Researcher: The target is an Hpt domain-containing protein from Acidiphilium: MTDEPQKHAETLIRTLEDNNHPEHAARFADVLSGNLVGTALLSALRELSDTLMAGVEALDPSAVVALEDFRLSVDRHLTAGGADEPPAAP

The starting binder is this nanobody: ELQLVESGGGLVQAGGSLTVSCAASGFTSSFGIMHWSRQAPGKERELVATIASNGYTNYADTVKGRFTISRDNAKNTLYLQMNSLKPEDTAMYYCARIVLGPMIVIYWGQGTQVTVSG

In silico complex, binder last:
């Protein structure tokens, strides 16, 4: 479901804030509540998460788990999102 | 009714200082993050400074050492002290409050213009 990646994004935002990373939390929250919807939103959040991956060793374990859970949920959804396309010709 | 109102913008010479304020009204609980963002003409909005619920702060590299975010919880007001201003700091400055309730909701002010000449 499209809301599963968004639930993971919300969990990541709360975890980042709790772990003293308000700038990362704010960036994710700003994208989440912006103009993008559906696959475009998830892709933008996924791309933004690459910034966190670049500094992942500075994150607390709970933030790393939330980050990986989010990234995995988006990747699963984006692969499943291809199922919305019309059936391909044989 | 939830409102964020920025004030204190204006014209200032390069090297000068300015404080912008953001008054919040109607908020019954203020868990979450507050921040200042700015948008110059033709550019995307960028995050300038953040302050977490517990008071931890962060700054964009371009303003670090020159800008200070602070808040007065009793007055429900957020501040941005801007020193050593540069022409590149010219932008519309927006305050935002991210409410971490059952759903995450963001409230934005309408912005206050800061213009740095020189």
């Amino acid at each position: 479901m499209t809301d599963e990646p968004q639930k993971h994004a919300e969990t990541l935002i709360r975890t980042l804030e709790d772990n003293n990373h308000p700038e990362h939390a704010a960036r994710f929250a700003d994208v989440l509540s912006g103009n993008l919807v559906g696959t475009a939103l998830l892709s933008a959040l996924r791309e933004l998460s690459d910034t966190l991956m670049a500094g992942v060793e500075a994150l607390d374990p709970s933030a790393v788990v939330a980050l990986e859970d989010f990234r995995l949920s988006v990747d699963r959804h984006l692969t499943a999102g291809g199922a919305d396309e019309p059936p391909a010709a044989p | 009714e939830l409102q964020l109102v920025e004030s204190g913008g204006g014209l200032v010479q390069a090297g000068g200082s300015l404080t912008v304020s953001c008054a919040a009204s109607g908020f019954t609980s203020s868990f979450g993050i507050m921040h200042w963002s700015r948008q110059a003409p033709g550019k995307e909005r960028e995050l300038v400074a953040t302050i977490a619920s517990n008071g931890y702060t962060n700054y964009a590299d371009t303003v670090k050492g020159r800008f200070t975010i602070s808040r007065d919880n009793a007055k429900n007001t957020l501040y941005l002290q801007m020193n050593s201003l540069k022409p590149e700091d010219t932008a519309m400055y927006y305050c935002a409050r991210i409410v971490l309730g059952p759903m995450i909701v963001i409230y934005w002010g309408q912005g206050t213009q800061v213009t740095v000449s020189g």

Modeller: All structures and effects described here are computed predictions, with nothing measured experimentally.

Researcher: Numbering each chain sequentially, describe how the nanobody's p.Leu100Met mutant, in CDR3, binds compared with the starting design.

Modeller: It is predicted to bind about as well. Leu100 lies against target Glu17 and forms a backbone hydrogen bond with target Arg14. Methionine gives up those contacts and rests on target Ile13 instead, so the gain and losses may cancel. The starting sequence remains the working design.

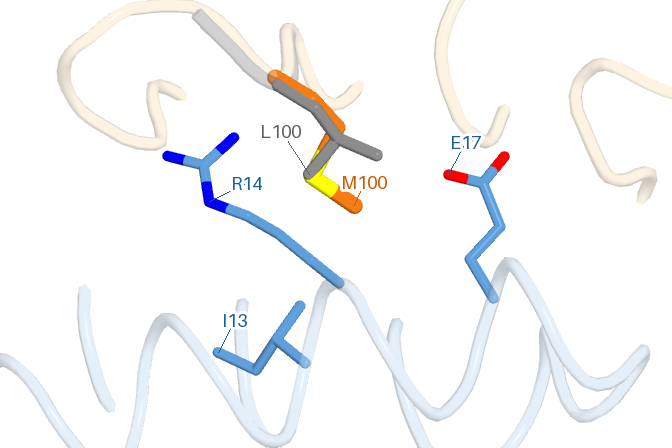
The p.Leu100Met site, with the old side chain in gray, the new one in orange, and target Ile13, Arg14 and Glu17 in blue. In every panel, a dashed line is a polar contact in that particular model; the text goes by what most predictions agree on, which may be fewer bonds.

Researcher: In which direction does p.Tyr56Gln, in CDR2, shift affinity?

Modeller: Downward; predicted affinity drops sharply. Tyr56 leans on Asn20, in a loop of the target, and with glutamine the nanobody cannot be placed reliably. A flexible amide is probably a poor substitute for the broad face of an aromatic ring.

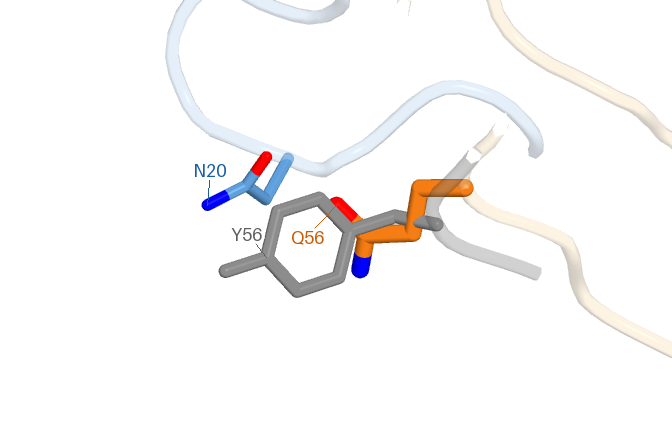
Mutation p.Tyr56Gln beside target Asn20.

Researcher: Does p.His35Tyr, in CDR1, improve binding?

Modeller: No, it makes predicted binding worse. His35 only grazes target Ala26 and Asp30, and the mutant yields no dependable complex. Light contact need not mean spare room, and the longer tyrosine may crowd either the target helix or its own nanobody neighbours.

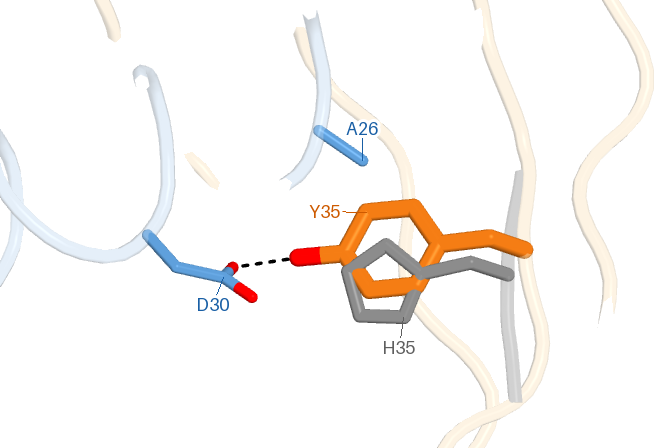
Mutation p.His35Tyr with target Ala26 and Asp30.

Researcher: Tell me plainly whether p.Ala52Val, in CDR2, helps or harms.

Modeller: It harms predicted binding. The small methyl group of Ala52 fits against target Glu17 and Pro22. The mutant's placement is uncertain, but a reasonable inference is that this spot is too tight for valine, which branches close to the backbone.

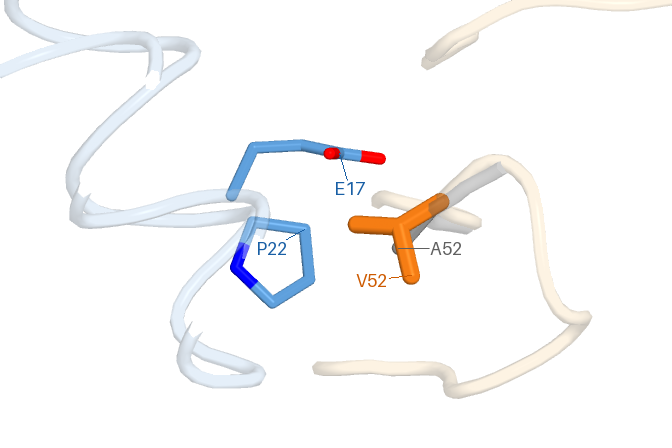
The p.Ala52Val mutant laid onto the working design's pose, with target Glu17 and Pro22.

Researcher: How does the CDR3 mutant p.Ile98Met bind compared with the working design?

Modeller: It is expected to bind much more weakly. Ile98 covers target Ala26 and Ala29, a small nonpolar patch on a helix, and no convincing arrangement emerges with methionine. Both side chains are hydrophobic, which suggests that the compact, branched shape of isoleucine matters here.

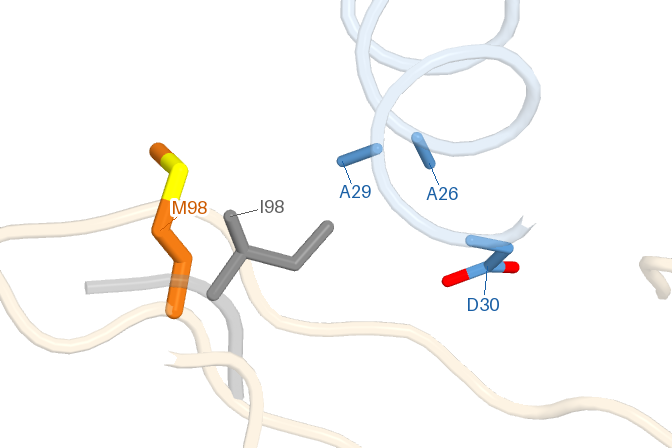
The p.Ile98Met mutant overlaid on the working design's pose, with target Ala26, Ala29 and Asp30.

Researcher: Predict which way p.Asn58Arg, in CDR2, moves affinity.

Modeller: Downward; computed affinity falls. Asn58 sits against target Glu23, so arginine might look like a natural salt-bridge partner, yet the mutant has no well-defined binding mode. The contacts do not explain the loss, and a nearby opposite charge is no guarantee of a gain.

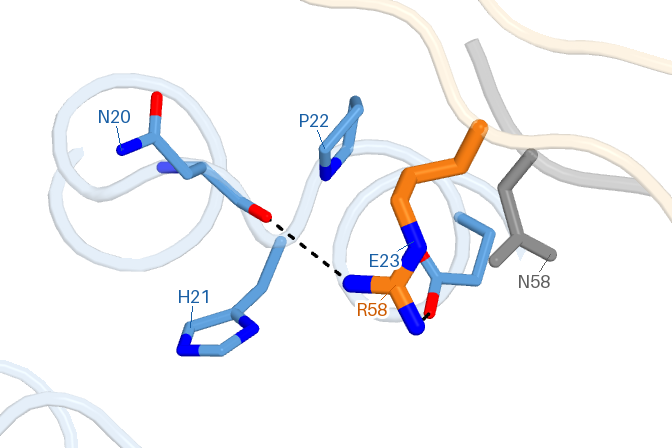
Mutation p.Asn58Arg with target Asn20, His21, Pro22 and Glu23.

Researcher: Does p.Asn58Tyr improve binding?

Modeller: No, it is predicted to be roughly neutral. Tyrosine rests against target Glu23 just as asparagine does. The position apparently has room for a large uncharged side chain but gains nothing from it, so the working design keeps Asn58.

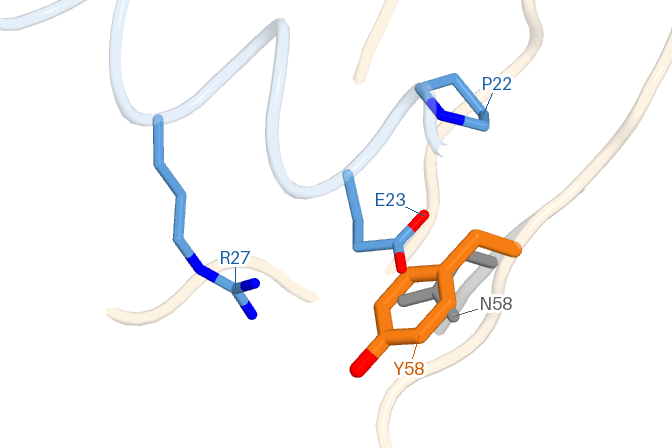
Mutation p.Asn58Tyr with target Pro22, Glu23 and Arg27.

Researcher: Does p.Ile104His, in CDR3, help or harm?

Modeller: It harms predicted binding badly. Ile104 nestles against Glu10 and Ile13 on a target helix, whereas the histidine mutant finds no reliable fit. A flat, polar ring probably cannot reproduce the way isoleucine's hydrocarbon branches meet that surface.

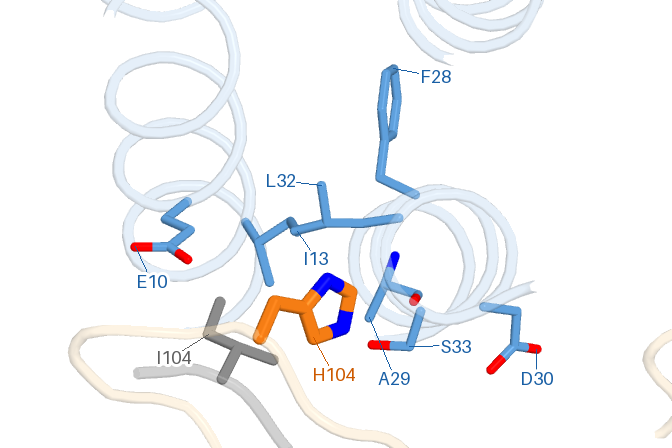
The p.Ile104His mutant laid onto the working design's pose, with target residues including Glu10, Ile13, Leu32 and Ser33.

Researcher: Describe how p.Ile106Arg, also in CDR3, compares with the working design.

Modeller: Its modelled binding is far weaker. Ile106 lies against target Ser33, and with arginine the complex is too uncertain to assign contacts. The long, charged side chain may simply be too much to accommodate so close to the target helix.

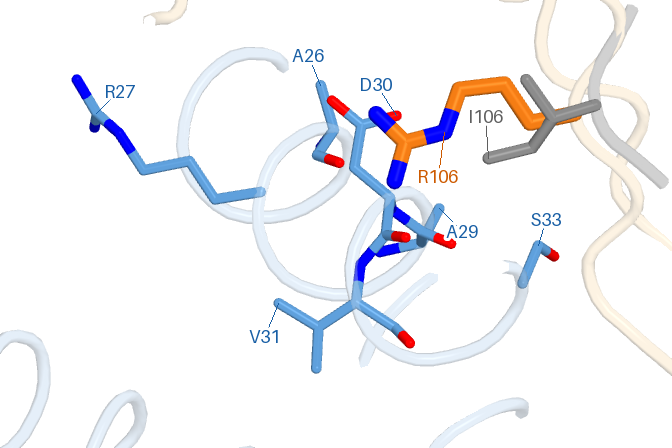
The p.Ile106Arg mutant overlaid on the working design's pose, with target residues including Ala29, Asp30 and Ser33.

Researcher: Which way does p.Leu100Ile shift affinity?

Modeller: Downward; affinity is expected to drop. Leu100 provides the backbone hydrogen bond to target Arg14 and the contact with target Glu17, and neither can be confirmed in the poorly defined mutant complex. Isoleucine is the same size but branches nearer the backbone, which may disturb the shape of CDR3.

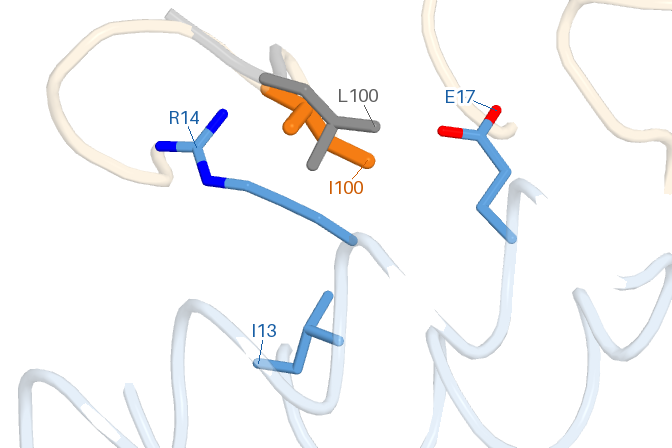
Mutation p.Leu100Ile with target Ile13, Arg14 and Glu17.

Researcher: Does p.Asn54Asp, in CDR2, improve binding?

Modeller: No, it makes predicted binding far worse. Asn54 hydrogen-bonds to target Asn20, while the aspartate mutant has no trustworthy placement. Aspartate keeps the shape but trades the amide's hydrogen-bond donor for a negative charge. Either change could be costly on a surface that already carries several acidic residues.

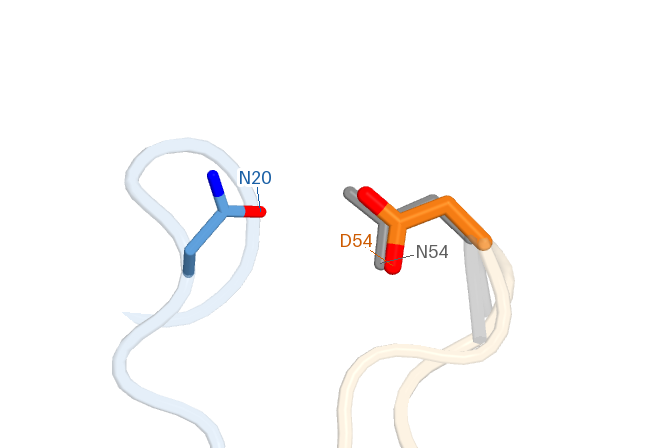
The p.Asn54Asp mutant laid onto the working design's pose, beside target Asn20.

Researcher: Tell me whether p.Asn54His helps or harms.

Modeller: It harms computed binding severely. The bond from Asn54 to target Asn20 again gives way to an uncertain complex. Histidine can donate and accept hydrogen bonds, so the position seems to need the particular size and geometry of a neutral amide.

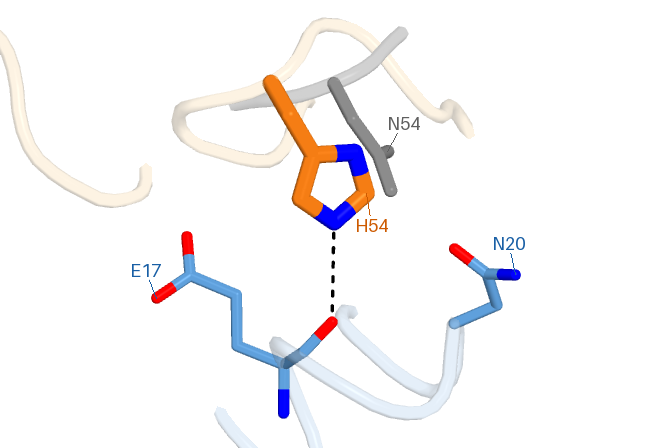
Mutation p.Asn54His with target Glu17 and Asn20.

Researcher: How does the p.Tyr56His mutant bind relative to the working design?

Modeller: It is predicted to bind more weakly. Tyrosine's contact with target Asn20 has no clear counterpart, since the mutant's orientation is unresolved. The penalty is milder than with glutamine, which hints that a smaller ring retains part of what tyrosine offers.

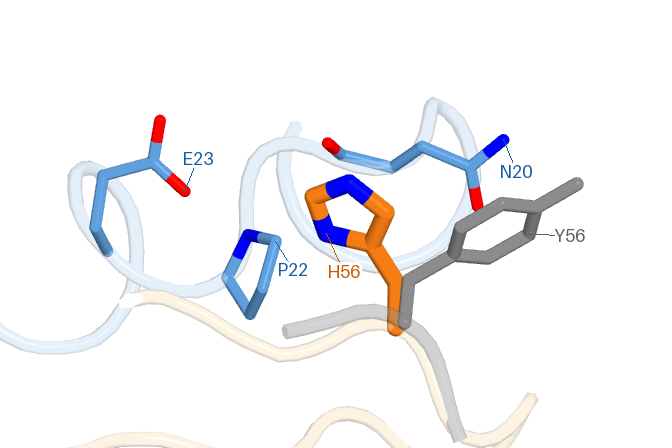
Mutation p.Tyr56His with target Asn20, Pro22 and Glu23.

Researcher: Predict how p.Leu100Arg shifts affinity.

Modeller: Downward; modelled affinity falls. Leucine touches target Glu17 and bonds through the backbone to target Arg14, but arginine produces no credible complex. Any attraction to that glutamate may be outweighed by repulsion from the target's arginine or by lost nonpolar packing.

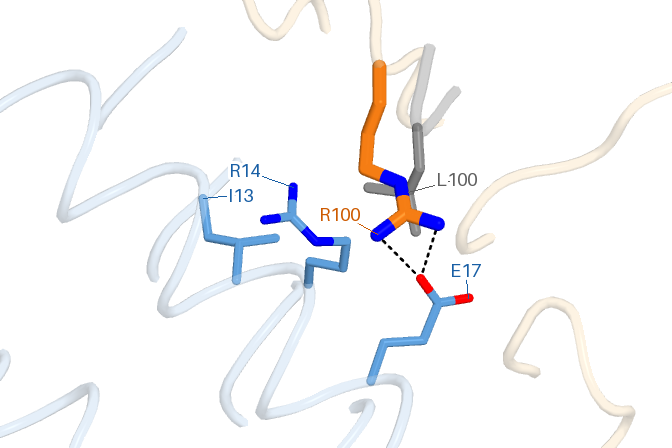
Mutation p.Leu100Arg with target Ile13, Arg14 and Glu17.

Researcher: Does p.Thr50Asp, in CDR2, improve binding?

Modeller: No, predicted binding becomes much worse. Thr50 sits against target Pro22 and Glu23, and the mutant cannot be positioned with confidence. Aspartate removes threonine's methyl group and would put a negative charge next to the target's glutamate, both plausible reasons for the loss.

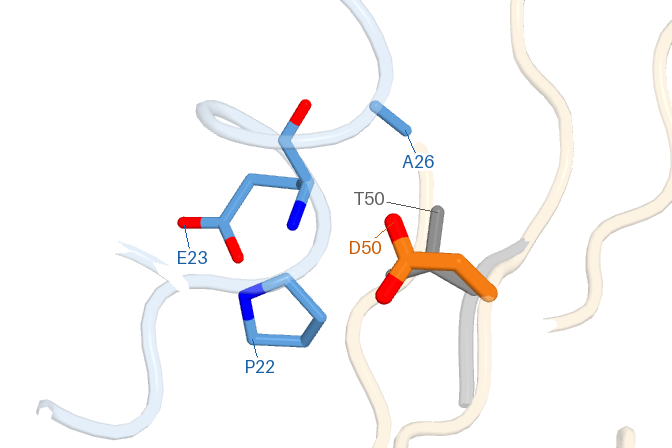
The p.Thr50Asp mutant overlaid on the working design's pose, with target Pro22, Glu23 and Ala26.

Researcher: Tell me plainly whether p.Met103Pro, in CDR3, helps or harms.

Modeller: It helps predicted binding. Met103 has no consistent contact with the target, and proline only brushes target Glu10, so direct contact hardly explains the gain. Proline restricts backbone motion and may hold CDR3 in a shape that suits the site. This mutant becomes the working design.

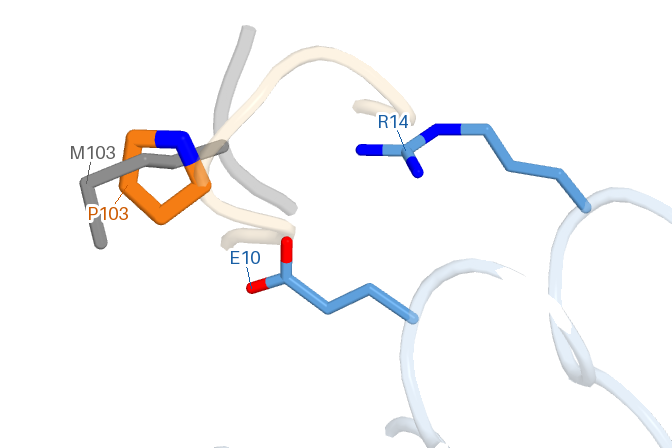
Mutation p.Met103Pro with target Glu10 and Arg14.

Researcher: With Pro103 in place, describe how p.Leu100Met compares with the working design.

Modeller: It is expected to bind about equally well. Methionine now lies against target Ile13 and Arg14, replacing leucine's backbone hydrogen bond to that arginine and its contact with target Glu17. The exchange again looks even, and Leu100 stays.

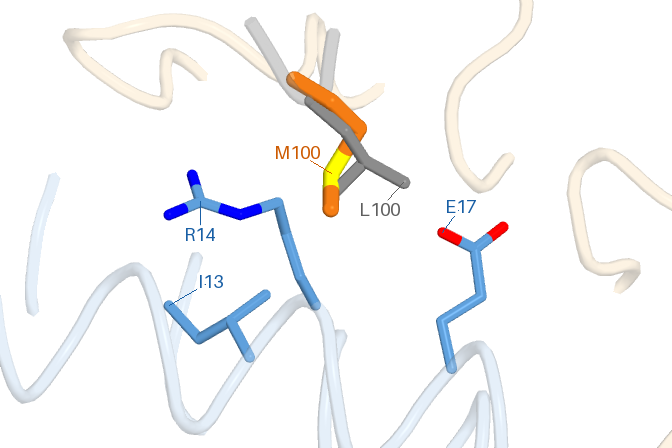
Mutation p.Leu100Met in the Pro103 design, with target Ile13, Arg14 and Glu17.

Researcher: In which direction does p.Ile104Tyr move affinity?

Modeller: Downward; predicted affinity drops steeply. In the working design, Ile104 fits against target Glu10 and Ile13 and also forms a backbone hydrogen bond with that glutamate. Tyrosine leaves the binding mode undetermined. Together with the histidine result, this suggests that the site suits a branched aliphatic side chain better than a ring.

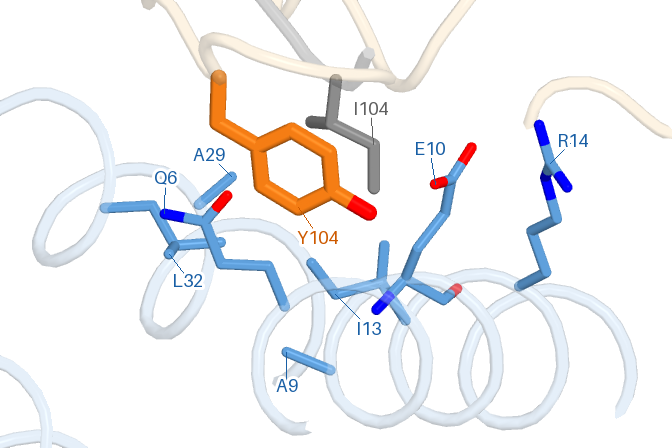
Mutation p.Ile104Tyr with target residues including Glu10, Ile13, Arg14 and Leu32.

Researcher: Does p.Ile106Thr improve binding?

Modeller: Yes, predicted binding improves greatly. In the working design, Ile106 simply rests against target Asp30 and Ser33. Threonine forms a hydrogen bond with the aspartate and a backbone hydrogen bond with the serine, although the nanobody's framework Leu47 loses its contact with target Ala26. Threonine keeps isoleucine's branching while being smaller and carrying a hydroxyl, which probably suits this polar patch without the bulk of arginine. The mutation is carried forward.

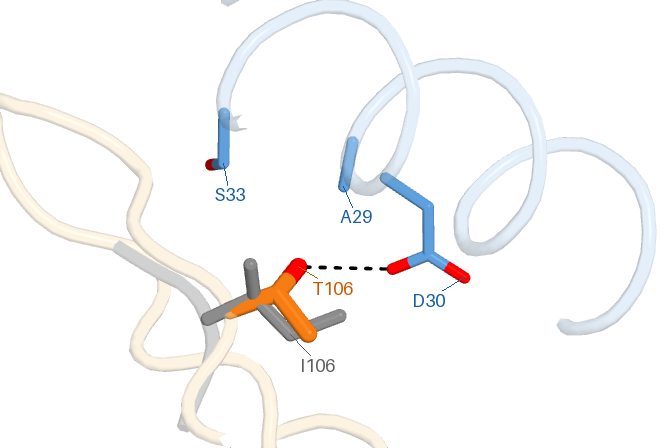
Mutation p.Ile106Thr with target Ala29, Asp30 and Ser33.

Researcher: Which design ranks best overall?

Modeller: The one carrying p.Met103Pro and p.Ile106Thr: ELQLVESGGGLVQAGGSLTVSCAASGFTSSFGIMHWSRQAPGKERELVATIASNGYTNYADTVKGRFTISRDNAKNTLYLQMNSLKPEDTAMYYCARIVLGPPIVTYWGQGTQVTVSG

It is predicted to bind far better than the starting design, with moderate confidence in the modelled interface. Besides the bond from Thr106, target Asp30 now has a hydrogen bond with nanobody His35 and a contact with framework Trp108.

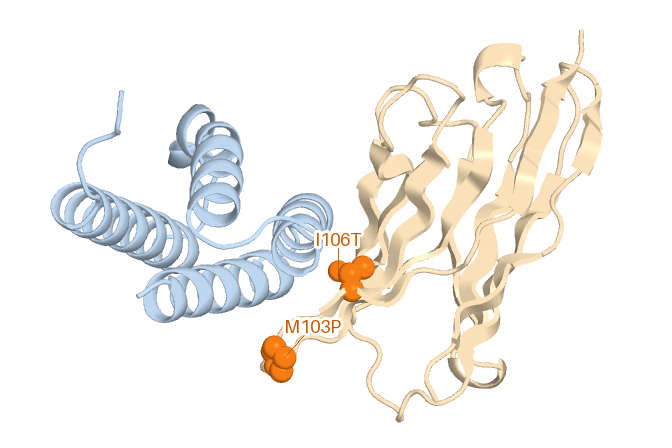
The whole final complex, with the target in pale blue, the nanobody in pale orange and the side chains changed by p.Met103Pro and p.Ile106Thr as orange spheres.

Researcher: What does this target want from a binder?

Modeller: Along the target's helices, the predictions favor branched hydrophobic side chains from CDR3, with Ile98 over target Ala26 and Ala29, and Ile104 against target Glu10 and Ile13. Where the surface turns polar, at target Asp30 and Ser33, they favor a small hydrogen-bonding residue, Thr106, with His35 retained nearby. Nanobody position 103 does better with proline, perhaps through loop shape, and position 100 accepts leucine or methionine, both nonpolar and unbranched next to the backbone.

Around target Glu17, Pro22 and Glu23, they favor small uncharged residues in CDR2, namely Thr50 and Ala52, while nanobody position 58 tolerates asparagine or tyrosine. Target Asn20 is best served by the amide of Asn54 and the ring of Tyr56. Nanobody Ile33, Leu47 and Ser53 also contact the target, though no mutant tests them.

The predictions argue against aspartate at nanobody positions 50 and 54, and against arginine at 58, 100 and 106, even with acidic target residues close by. They also disfavor extra bulk at 35 and 52, rings at 54 and 104, smaller replacements for Tyr56, methionine at 98 and isoleucine at 100. Overall, they favor side chains that match the local shape closely and meet the target's polar groups with uncharged hydrogen-bonding partners.